The target is the cadherin domain of human protocadherin beta-1.

Target sequence: SRLVYRAQVSENSPNGSLVATVTAVDLDEGTNKAITYSLAQNPEAILKTFQIDPQNGEVRLRGPLDFEAIETYDIDIQATDGGGLSAHSKVLVEVVDVNDNPPEV

Starting antibody Fv, numbered sequentially along each chain: VH: QVQLVQSGAEVKKPGSSVKVSCKASGYNFRGSSIEWVRQAPGQGLEWMGIIVVRKGTTDYNQRFKGRVTITADESTSTAYMELSSLRSEDTAVYYCARQLFGETNRGWLWGQGTLVTVSS VL: DIVMTQTPLSLSVTPGQPASISCRSSQSLPESNGIILFHWYLQKPGQSPQLLIYEASNRASGVPDRFSGSGSGTDFTLKISRVEAEDVGVYYCMQNGIQPVTFGQGTKLEIK

The two are predicted to dock like this:
């Protein structure tokens, strides 16, 4: 099964803000093997907005959030061990408005 | 006023399906997500799944694998949950919910609930 | 799945007395920027659940200040400093940091 993390991020969060940390605990031989995290399989809109540390699994902002159009981002994460086995997880990121009105387009 | 208004109570026979609607108003439905939760009589709350409306992508609780389908219709701002192959233990109140976004309230807003009774 | 375990499962409280409800998760809940997606809901008789405390410790809009939440990691607590008749219902803890979203079993609060 696929792990799905949830996270919230303020619409005004600066670049570099931590969004979520993912951990690839499903790789059976991975207790002694290096894990590499990647977002590369995602659409360009995700890649412009988010990045992941390939070693520690920290997902961080790298570009502006498009809060007017998108309240929820769906991010696919691939974790690969040194033996070539891969696991997939997801982060659902919800953008939080800094005022108390619902977003409207 | 953000609102979620669900369809009315239903009585169903075992083996059939039910489709519950959840009409949203007062916010940007397309940009949001809708959760579904059920509660059997006298029991606790059980999450069923989520739809991210813009993409139409869904995630389901594995407990319901193959029996739950969640959809959304942007033109009517309505989400739907369909549960198939109904059994008596599926008798429950079914809720839709959405994440609220704001400085002072970041939980779920819940619909009023829809009672589905499964009996022979 | 993350199992959320509430204690006690029921409370009978004299009006004006304090109440405390504990919720323990089977594993540490994820934290991002000091935010833990852990919440408390109250379901009054015949109603949908309503938010009391979000992100472990923040009172929702309109919730009286006699309600407070605390905790981190695996241990979370809801406190009511002075129980009133309107507080009757079932209290649920909830985590939505990792899917599936899971709830505690509920704690029924009654007035003596």
């Amino acid at each position: 099964s696929r792990l799905v993390y949830r996270a919230q991020v303020s619409e005004n969060s600066p670049n570099g803000s931590l969004v979520a940390t993912v951990t690839a605990v499903d790789l059976d031989e991975g207790t002694n093997k290096a894990i590499t995290y990647s977002l590369a399989q995602n659409p360009e809109a995700i890649l412009k907005t988010f990045q992941i540390d390939p070693q520690n699994g920290e997902v961080r902002l790298r570009g502006p959030l498009d809060f007017e159009a998108i309240e929820t981002y769906d991010i696919d994460i691939q974790a690969t061990d040194g033996g070539g086995l891969s696991a997939h997880s997801k982060v659902l990121v919800e953008v939080v408005d800094v005022n108390d009105n619902p977003p409207e387009v | 006023q953000v609102q979620l208004v669900q369809s009315g109570a239903e009585v169903k026979k075992p083996g059939s399906s039910v489709k519950v609607s959840c009409k949203a108003s007062g916010y940007n439905f397309r940009g949001s997500s809708i959760e579904w939760v059920r509660q059997a009589p006298g029991q606790g709350l059980e999450w069923m799944g989520i739809i991210v409306v813009r993409k139409g992508t869904t995630d389901y609780n594995q407990r319901f694998k193959g029996r739950v389908t969640i959809t959304a219709d942007e033109s009517t701002s309505t989400a739907y949950m369909e549960l198939s192959s109904l059994r008596s233990e599926d008798t429950a109140v079914y809720y839709c919910a959405r994440q609220l976004f704001g400085e002072t309230n970041r939980g779920w807003l819940w619909g009023q609930g829809t009672l589905v009774t499964v009996s022979s | 799945d993350i199992v959320m375990t509430q204690t006690p499962l029921s409370l009978s409280v004299t009006p004006g007395q304090p109440a405390s409800i504990s919720c323990r998760s089977s594993q540490s809940l994820p934290e991002s920027n000091g935010i833990i997606l852990f919440h408390w809901y109250l379901q009054k008789p015949g109603q949908s659940p309503q938010l009391l405390i979000y992100e472990a410790s923040n009172r929702a809009s309109g919730v009286p200040d006699r309600f407070s939440g605390s905790g981190s990691g695996t241990d979370f607590t809801l406190k009511i400093s002075r129980v009133e008749a309107e507080d009757v219902g079932v209290y649920y803890c909830m985590q939505n940091g990792i899917q599936p979203v899971t709830f505690g079993q509920g704690t029924k609060l009654e007035i003596k």

All structures and binding outcomes here are computer predictions, not laboratory measurements.

What does heavy-chain Phe101Arg, in CDR-H3, do to the starting design?

Result: It is predicted to boost binding greatly, and this candidate becomes the reference. Phenylalanine rests against target Glu71, Glu94 and Val96. Arginine lies along target Phe67, Glu71 and Val96, forms a salt bridge with Glu71, and makes hydrogen bonds to the backbone of Val95 and Asp97. A long, positively charged side chain probably suits this acidic patch because it offers both packing and charge pairing.

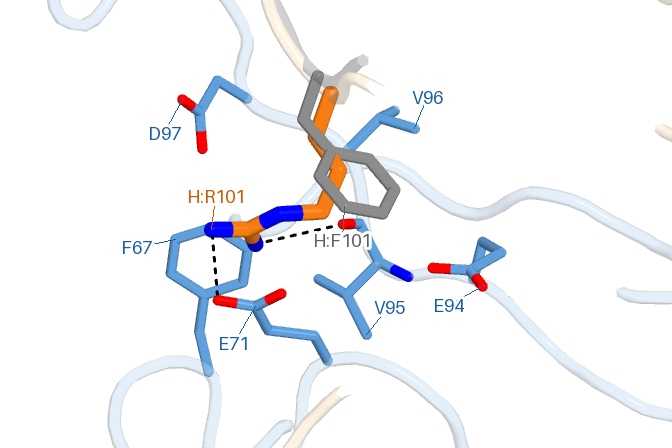
Heavy-chain Phe101Arg near target Phe67, Glu71 and Glu94 to Asp97, with the old side chain gray, the new one orange and target residues blue. Throughout, dashed lines are the polar contacts of just the one model drawn; only those that persist from model to model count as bonds in the text.

How do heavy-chain Gly31Trp in CDR-H1 and Arg54Tyr in CDR-H2 fare together?

Result: Predicted affinity is about the same, so the reference stays. Tryptophan keeps glycine's backbone hydrogen bonds with target Glu71 and Thr72 and adds packing against Ala69, Ile70 and Glu71. Tyrosine, however, loses arginine's contact with target Ile70. The two effects may cancel, or both may be small.

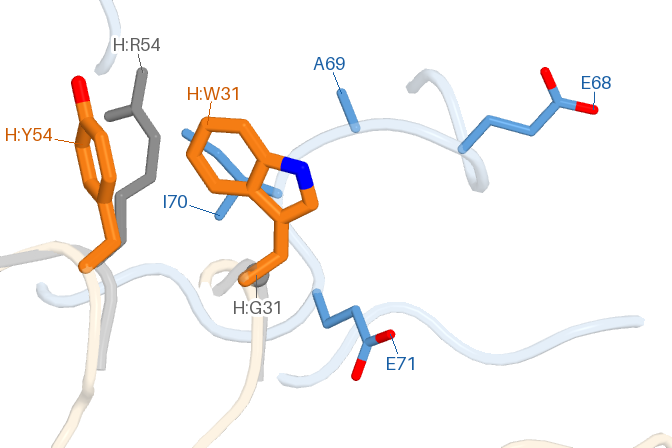
Heavy-chain Gly31Trp and Arg54Tyr beside target Glu68 to Glu71.

What follows from heavy-chain Arg54Lys alone?

Result: The mutation is predicted to be harmless but brings no gain, and it is not kept. Lysine preserves the positive charge yet only grazes target Ala69 and Ile70, suggesting that arginine's packing against Ile70 contributes little.

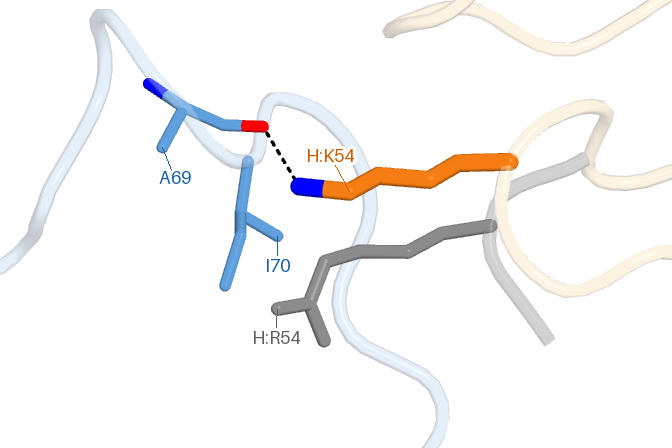
Heavy-chain Arg54Lys with target Ala69 and Ile70.

Does heavy-chain Gly102Asn, in CDR-H3, change the interaction?

Result: Modelled binding is essentially unchanged, and glycine stays. Either residue merely brushes target Asp97. Hydrogen bonds appear elsewhere, from heavy-chain Ser33 to target Thr72 and from heavy-chain Arg101 to the backbone of target Phe67, without evident benefit.

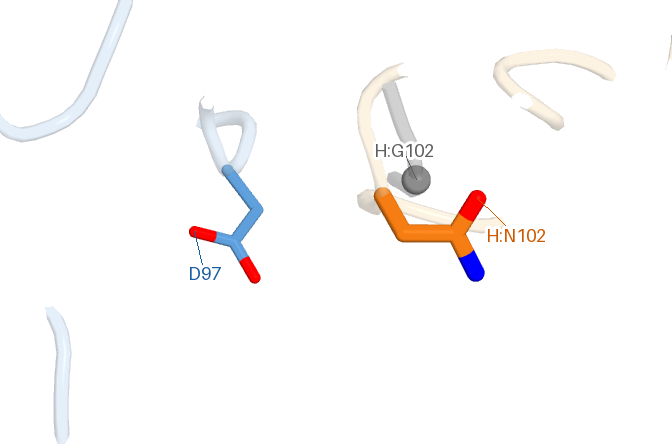
Heavy-chain Gly102Asn next to target Asp97.

What happens with light-chain Leu37Phe in CDR-L1 plus Gly97Ser in CDR-L3?

Result: The pair is predicted to be neutral and is set aside. Phenylalanine covers target Ala7 as well as the Arg6 and Gln8 that leucine touches, and target Gln8 gains hydrogen bonds from other binder residues. Serine retains glycine's backbone hydrogen bond with target Arg6, a link that needs no particular side chain.

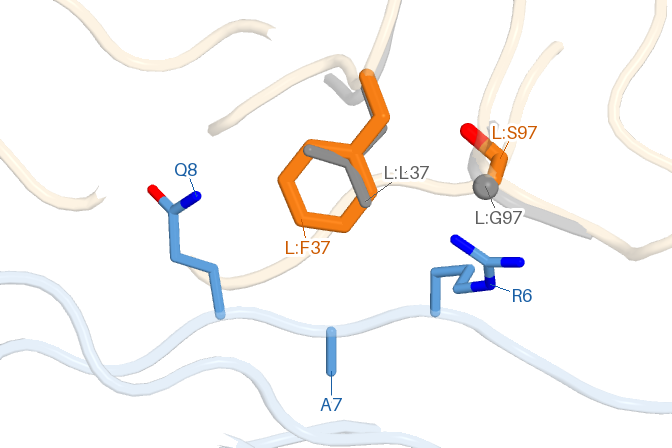
Light-chain Leu37Phe and Gly97Ser along target Arg6, Ala7 and Gln8.

How does light-chain Asn33Met, in CDR-L1, compare with the reference?

Result: Predicted affinity holds level, and asparagine remains. Its hydrogen bond to the backbone of target Leu18 gives way to methionine's packing against Ser17 and Leu18, apparently an even trade.

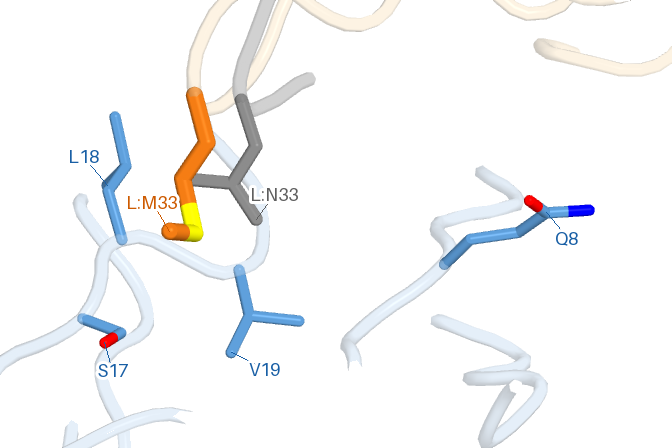
Light-chain Asn33Met near target Gln8, Ser17, Leu18 and Val19.

What is the effect of adding a negative charge through light-chain Gly97Asp?

Result: The modelled interaction is about as strong as before, so the reference stands. The backbone hydrogen bond with target Arg6 persists, but aspartate forms no salt bridge with it. Elsewhere, light-chain Ser32 loses its hydrogen bond to target Val19, while heavy-chain Ser33 gains one to target Thr72.

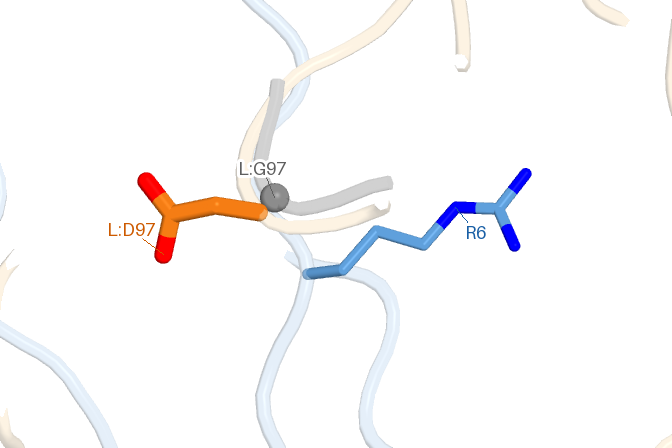
Light-chain Gly97Asp beside target Arg6.

How does a candidate with heavy-chain Glu35Ser in CDR-H1 and light-chain Asn33Gly perform?

Result: Predicted affinity is far lower, and both mutations are dropped. In the reference, the glutamate forms a salt bridge with target Arg6 and the asparagine bonds to the backbone of target Leu18. This candidate cannot be placed reliably on the target, so its contacts are unknown. Since methionine can replace the asparagine, losing the salt bridge is the likelier cause, although glycine could also loosen CDR-L1.

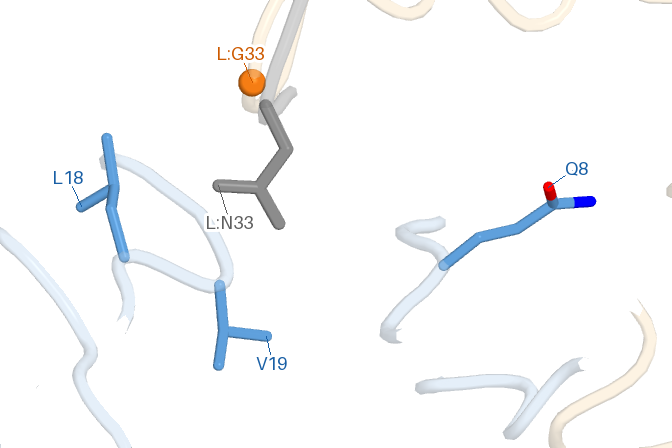
Light-chain Asn33Gly, overlaid on the reference's pose, with target Gln8, Leu18 and Val19.

What do heavy-chain Asn28Glu in CDR-H1 and Ile50Tyr in CDR-H2 do in combination?

Result: They are predicted to diminish binding and are not kept. Glutamate loses asparagine's hydrogen bond to the backbone of target Glu68. Tyrosine presses against target Leu92, which isoleucine only skims, while heavy-chain Lys55 loses contact with target Asp74. Negative charge near an acidic loop may be unfavorable, or the ring may be too bulky; this candidate cannot separate the two.

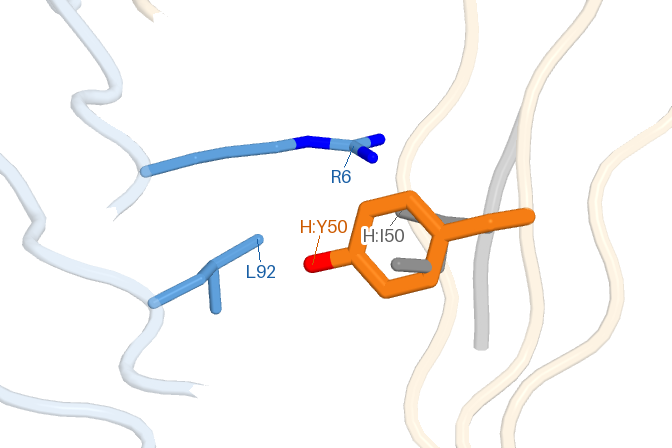
Heavy-chain Ile50Tyr with target Arg6 and Leu92.

What does an aromatic ring do in light-chain Asn33Phe?

Result: Predicted binding hardly moves, and the reference is retained. Like methionine, phenylalanine exchanges the hydrogen bond to target Leu18 for packing against Ser17 and Leu18. This position seems to accept either kind of contact.

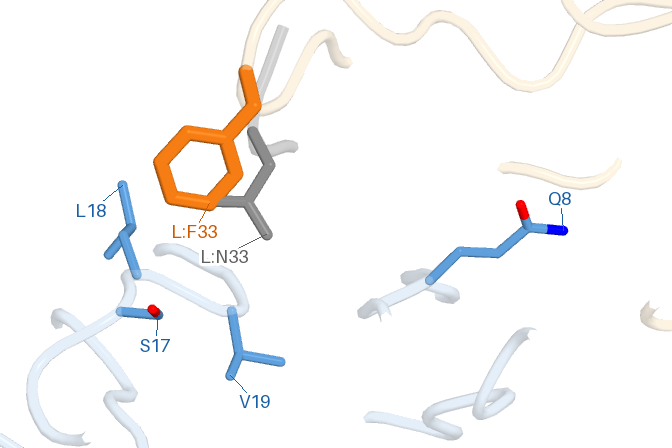
Light-chain Asn33Phe near target Gln8 and Ser17 to Val19.

How does heavy-chain Arg54Tyr behave alongside Asp59Arg, also in CDR-H2?

Result: The pair is predicted to be neither helpful nor harmful, and it is left out. Tyrosine here keeps the contact with target Ile70 and bonds to the backbone of Asp74. Whereas aspartate scarcely reaches target Val4, the new arginine lies against it and hydrogen-bonds to Ser1 and the Arg2 backbone. Heavy-chain Lys55 gains salt bridges with target Asp74 and Asp76 but nears the like-charged Lys90, and light-chain Gln99 lets go of target Arg6. Gains and losses may balance.

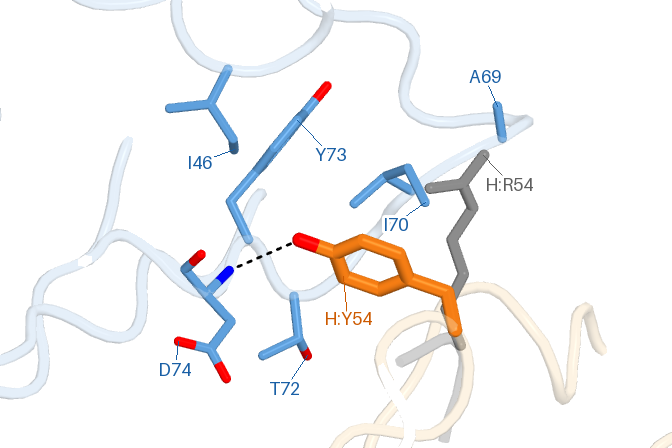
Heavy-chain Arg54Tyr among target residues including Ile70, Thr72 and Asp74.

What comes of heavy-chain Thr57His, in the same loop?

Result: Computed affinity is much the same, so threonine stays. Histidine preserves the hydrogen bond to target Asp74 and adds packing there, but heavy-chain Lys55 loses its own contact with that residue. One contact may simply replace another.

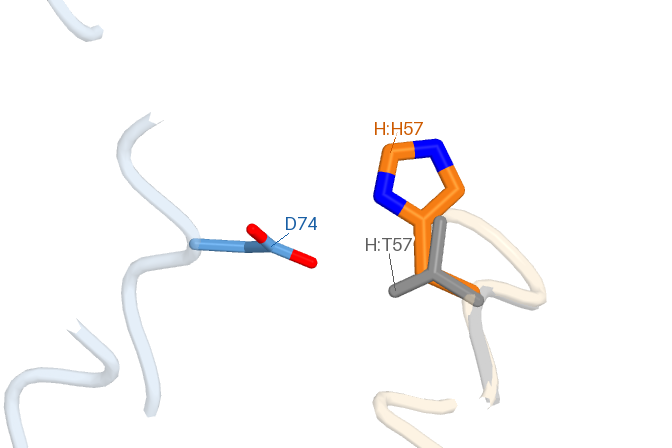
Heavy-chain Thr57His beside target Asp74.

How does the design respond to light-chain Ser32Ile, in CDR-L1?

Result: The modelled interaction gets stronger, and this candidate becomes the reference. Serine hydrogen-bonds to the backbone of target Val19, whereas isoleucine nestles against Leu18. Burying nonpolar surface plausibly explains the gain. Heavy-chain Ser33 also bonds to target Thr72, but that bond appears in several neutral candidates too.

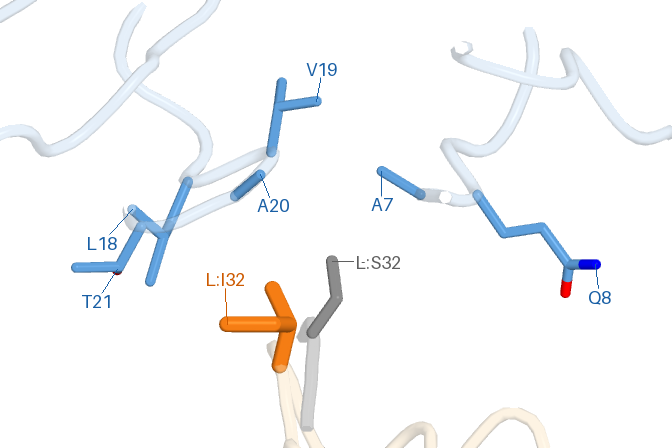
Light-chain Ser32Ile with target Ala7, Gln8 and Leu18 to Thr21.

What happens when heavy-chain Gly102Lys accompanies light-chain Val101Glu in CDR-L3?

Result: The combination is predicted to be harmful and is discarded. Lysine packs against target Asp97 and glutamate forms a salt bridge with target Arg6, where the old residues make only glancing contact. However, hydrogen bonds vanish between heavy-chain Ser33 and target Glu94 and between light-chain Gln99 and target Arg6, and light-chain Leu37 parts from target Ala7. The new charges may disturb more than they add, though neither is tested alone.

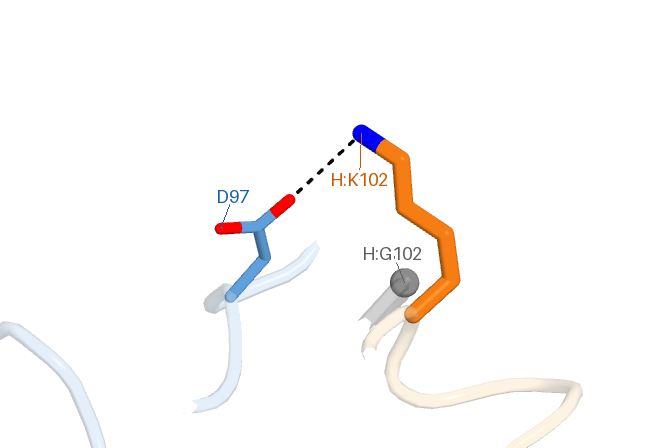
Heavy-chain Gly102Lys next to target Asp97.

What is the effect of heavy-chain Lys55Thr in CDR-H2 with light-chain Gln99Asn in CDR-L3?

Result: Predicted affinity is higher, and both mutations join the reference. Threonine hydrogen-bonds to target Asp74, which lysine only leans against. Asparagine gives up glutamine's packing against target Arg6 but keeps the hydrogen bond to it and the contacts with Val4. In addition, the backbone of heavy-chain Thr58 bonds to target Arg2, and heavy-chain Asp59 settles against target Val4. Shorter side chains may allow a closer fit, but the credit belongs to the pair.

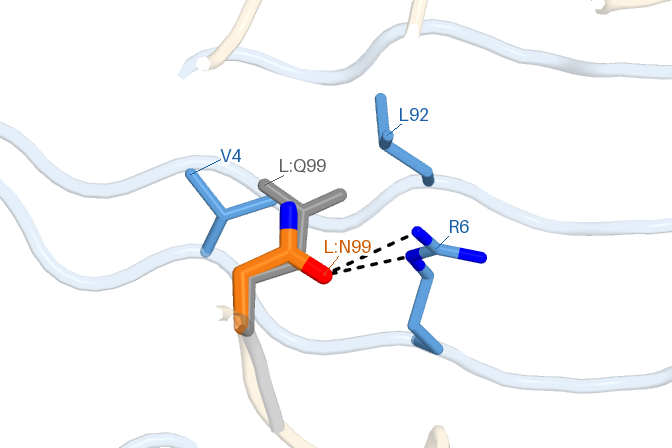
Light-chain Gln99Asn with target Val4, Arg6 and Leu92.

The best design overall carries heavy-chain Lys55Thr and Phe101Arg with light-chain Ser32Ile and Gln99Asn, and its predicted binding is far stronger than that of the starting design.

Its sequence: VH: QVQLVQSGAEVKKPGSSVKVSCKASGYNFRGSSIEWVRQAPGQGLEWMGIIVVRTGTTDYNQRFKGRVTITADESTSTAYMELSSLRSEDTAVYYCARQLRGETNRGWLWGQGTLVTVSS VL: DIVMTQTPLSLSVTPGQPASISCRSSQSLPEINGIILFHWYLQKPGQSPQLLIYEASNRASGVPDRFSGSGSGTDFTLKISRVEAEDVGVYYCMQNGINPVTFGQGTKLEIK

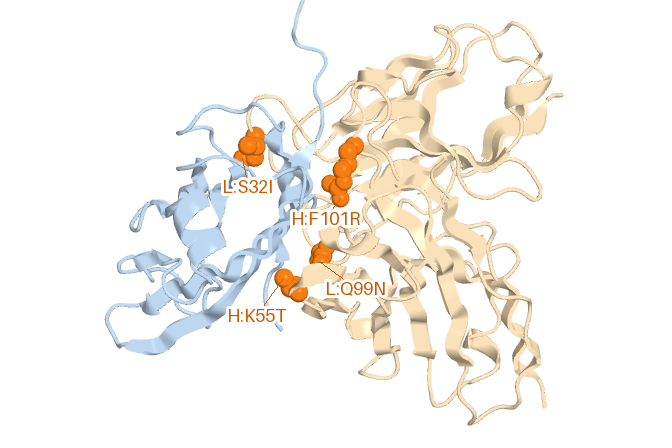
The whole final complex, with the target pale blue, the binder pale orange and side chains that differ from the start as orange spheres.

Against this target, the predictions most clearly favor arginine at heavy-chain 101, where it pairs with target Glu71 and Glu94 in the final complex and packs against Phe67 and Val96. Heavy-chain Arg98 also pairs with target Glu71, while the acidic heavy-chain Glu35 meets target Arg6. The predictions further favor a hydrophobic side chain at light-chain 32, against target Leu18 and Ala20, and, taken together, short polar residues at heavy-chain 55 and light-chain 99, bonding to target Asp74 and Arg6 respectively.

Heavy-chain 31 and light-chain 97 hold the target through backbone hydrogen bonds that survive the substitutions tried. Extra bulk there, or at heavy-chain 54 and 57 or light-chain 33 and 37, brings no predicted gain. The combinations to avoid, according to the predictions, are removing the side-chain contacts of heavy-chain Glu35 and light-chain Asn33 together, pairing glutamate at heavy-chain 28 with tyrosine at 50, and pairing lysine at heavy-chain 102 with glutamate at light-chain 101.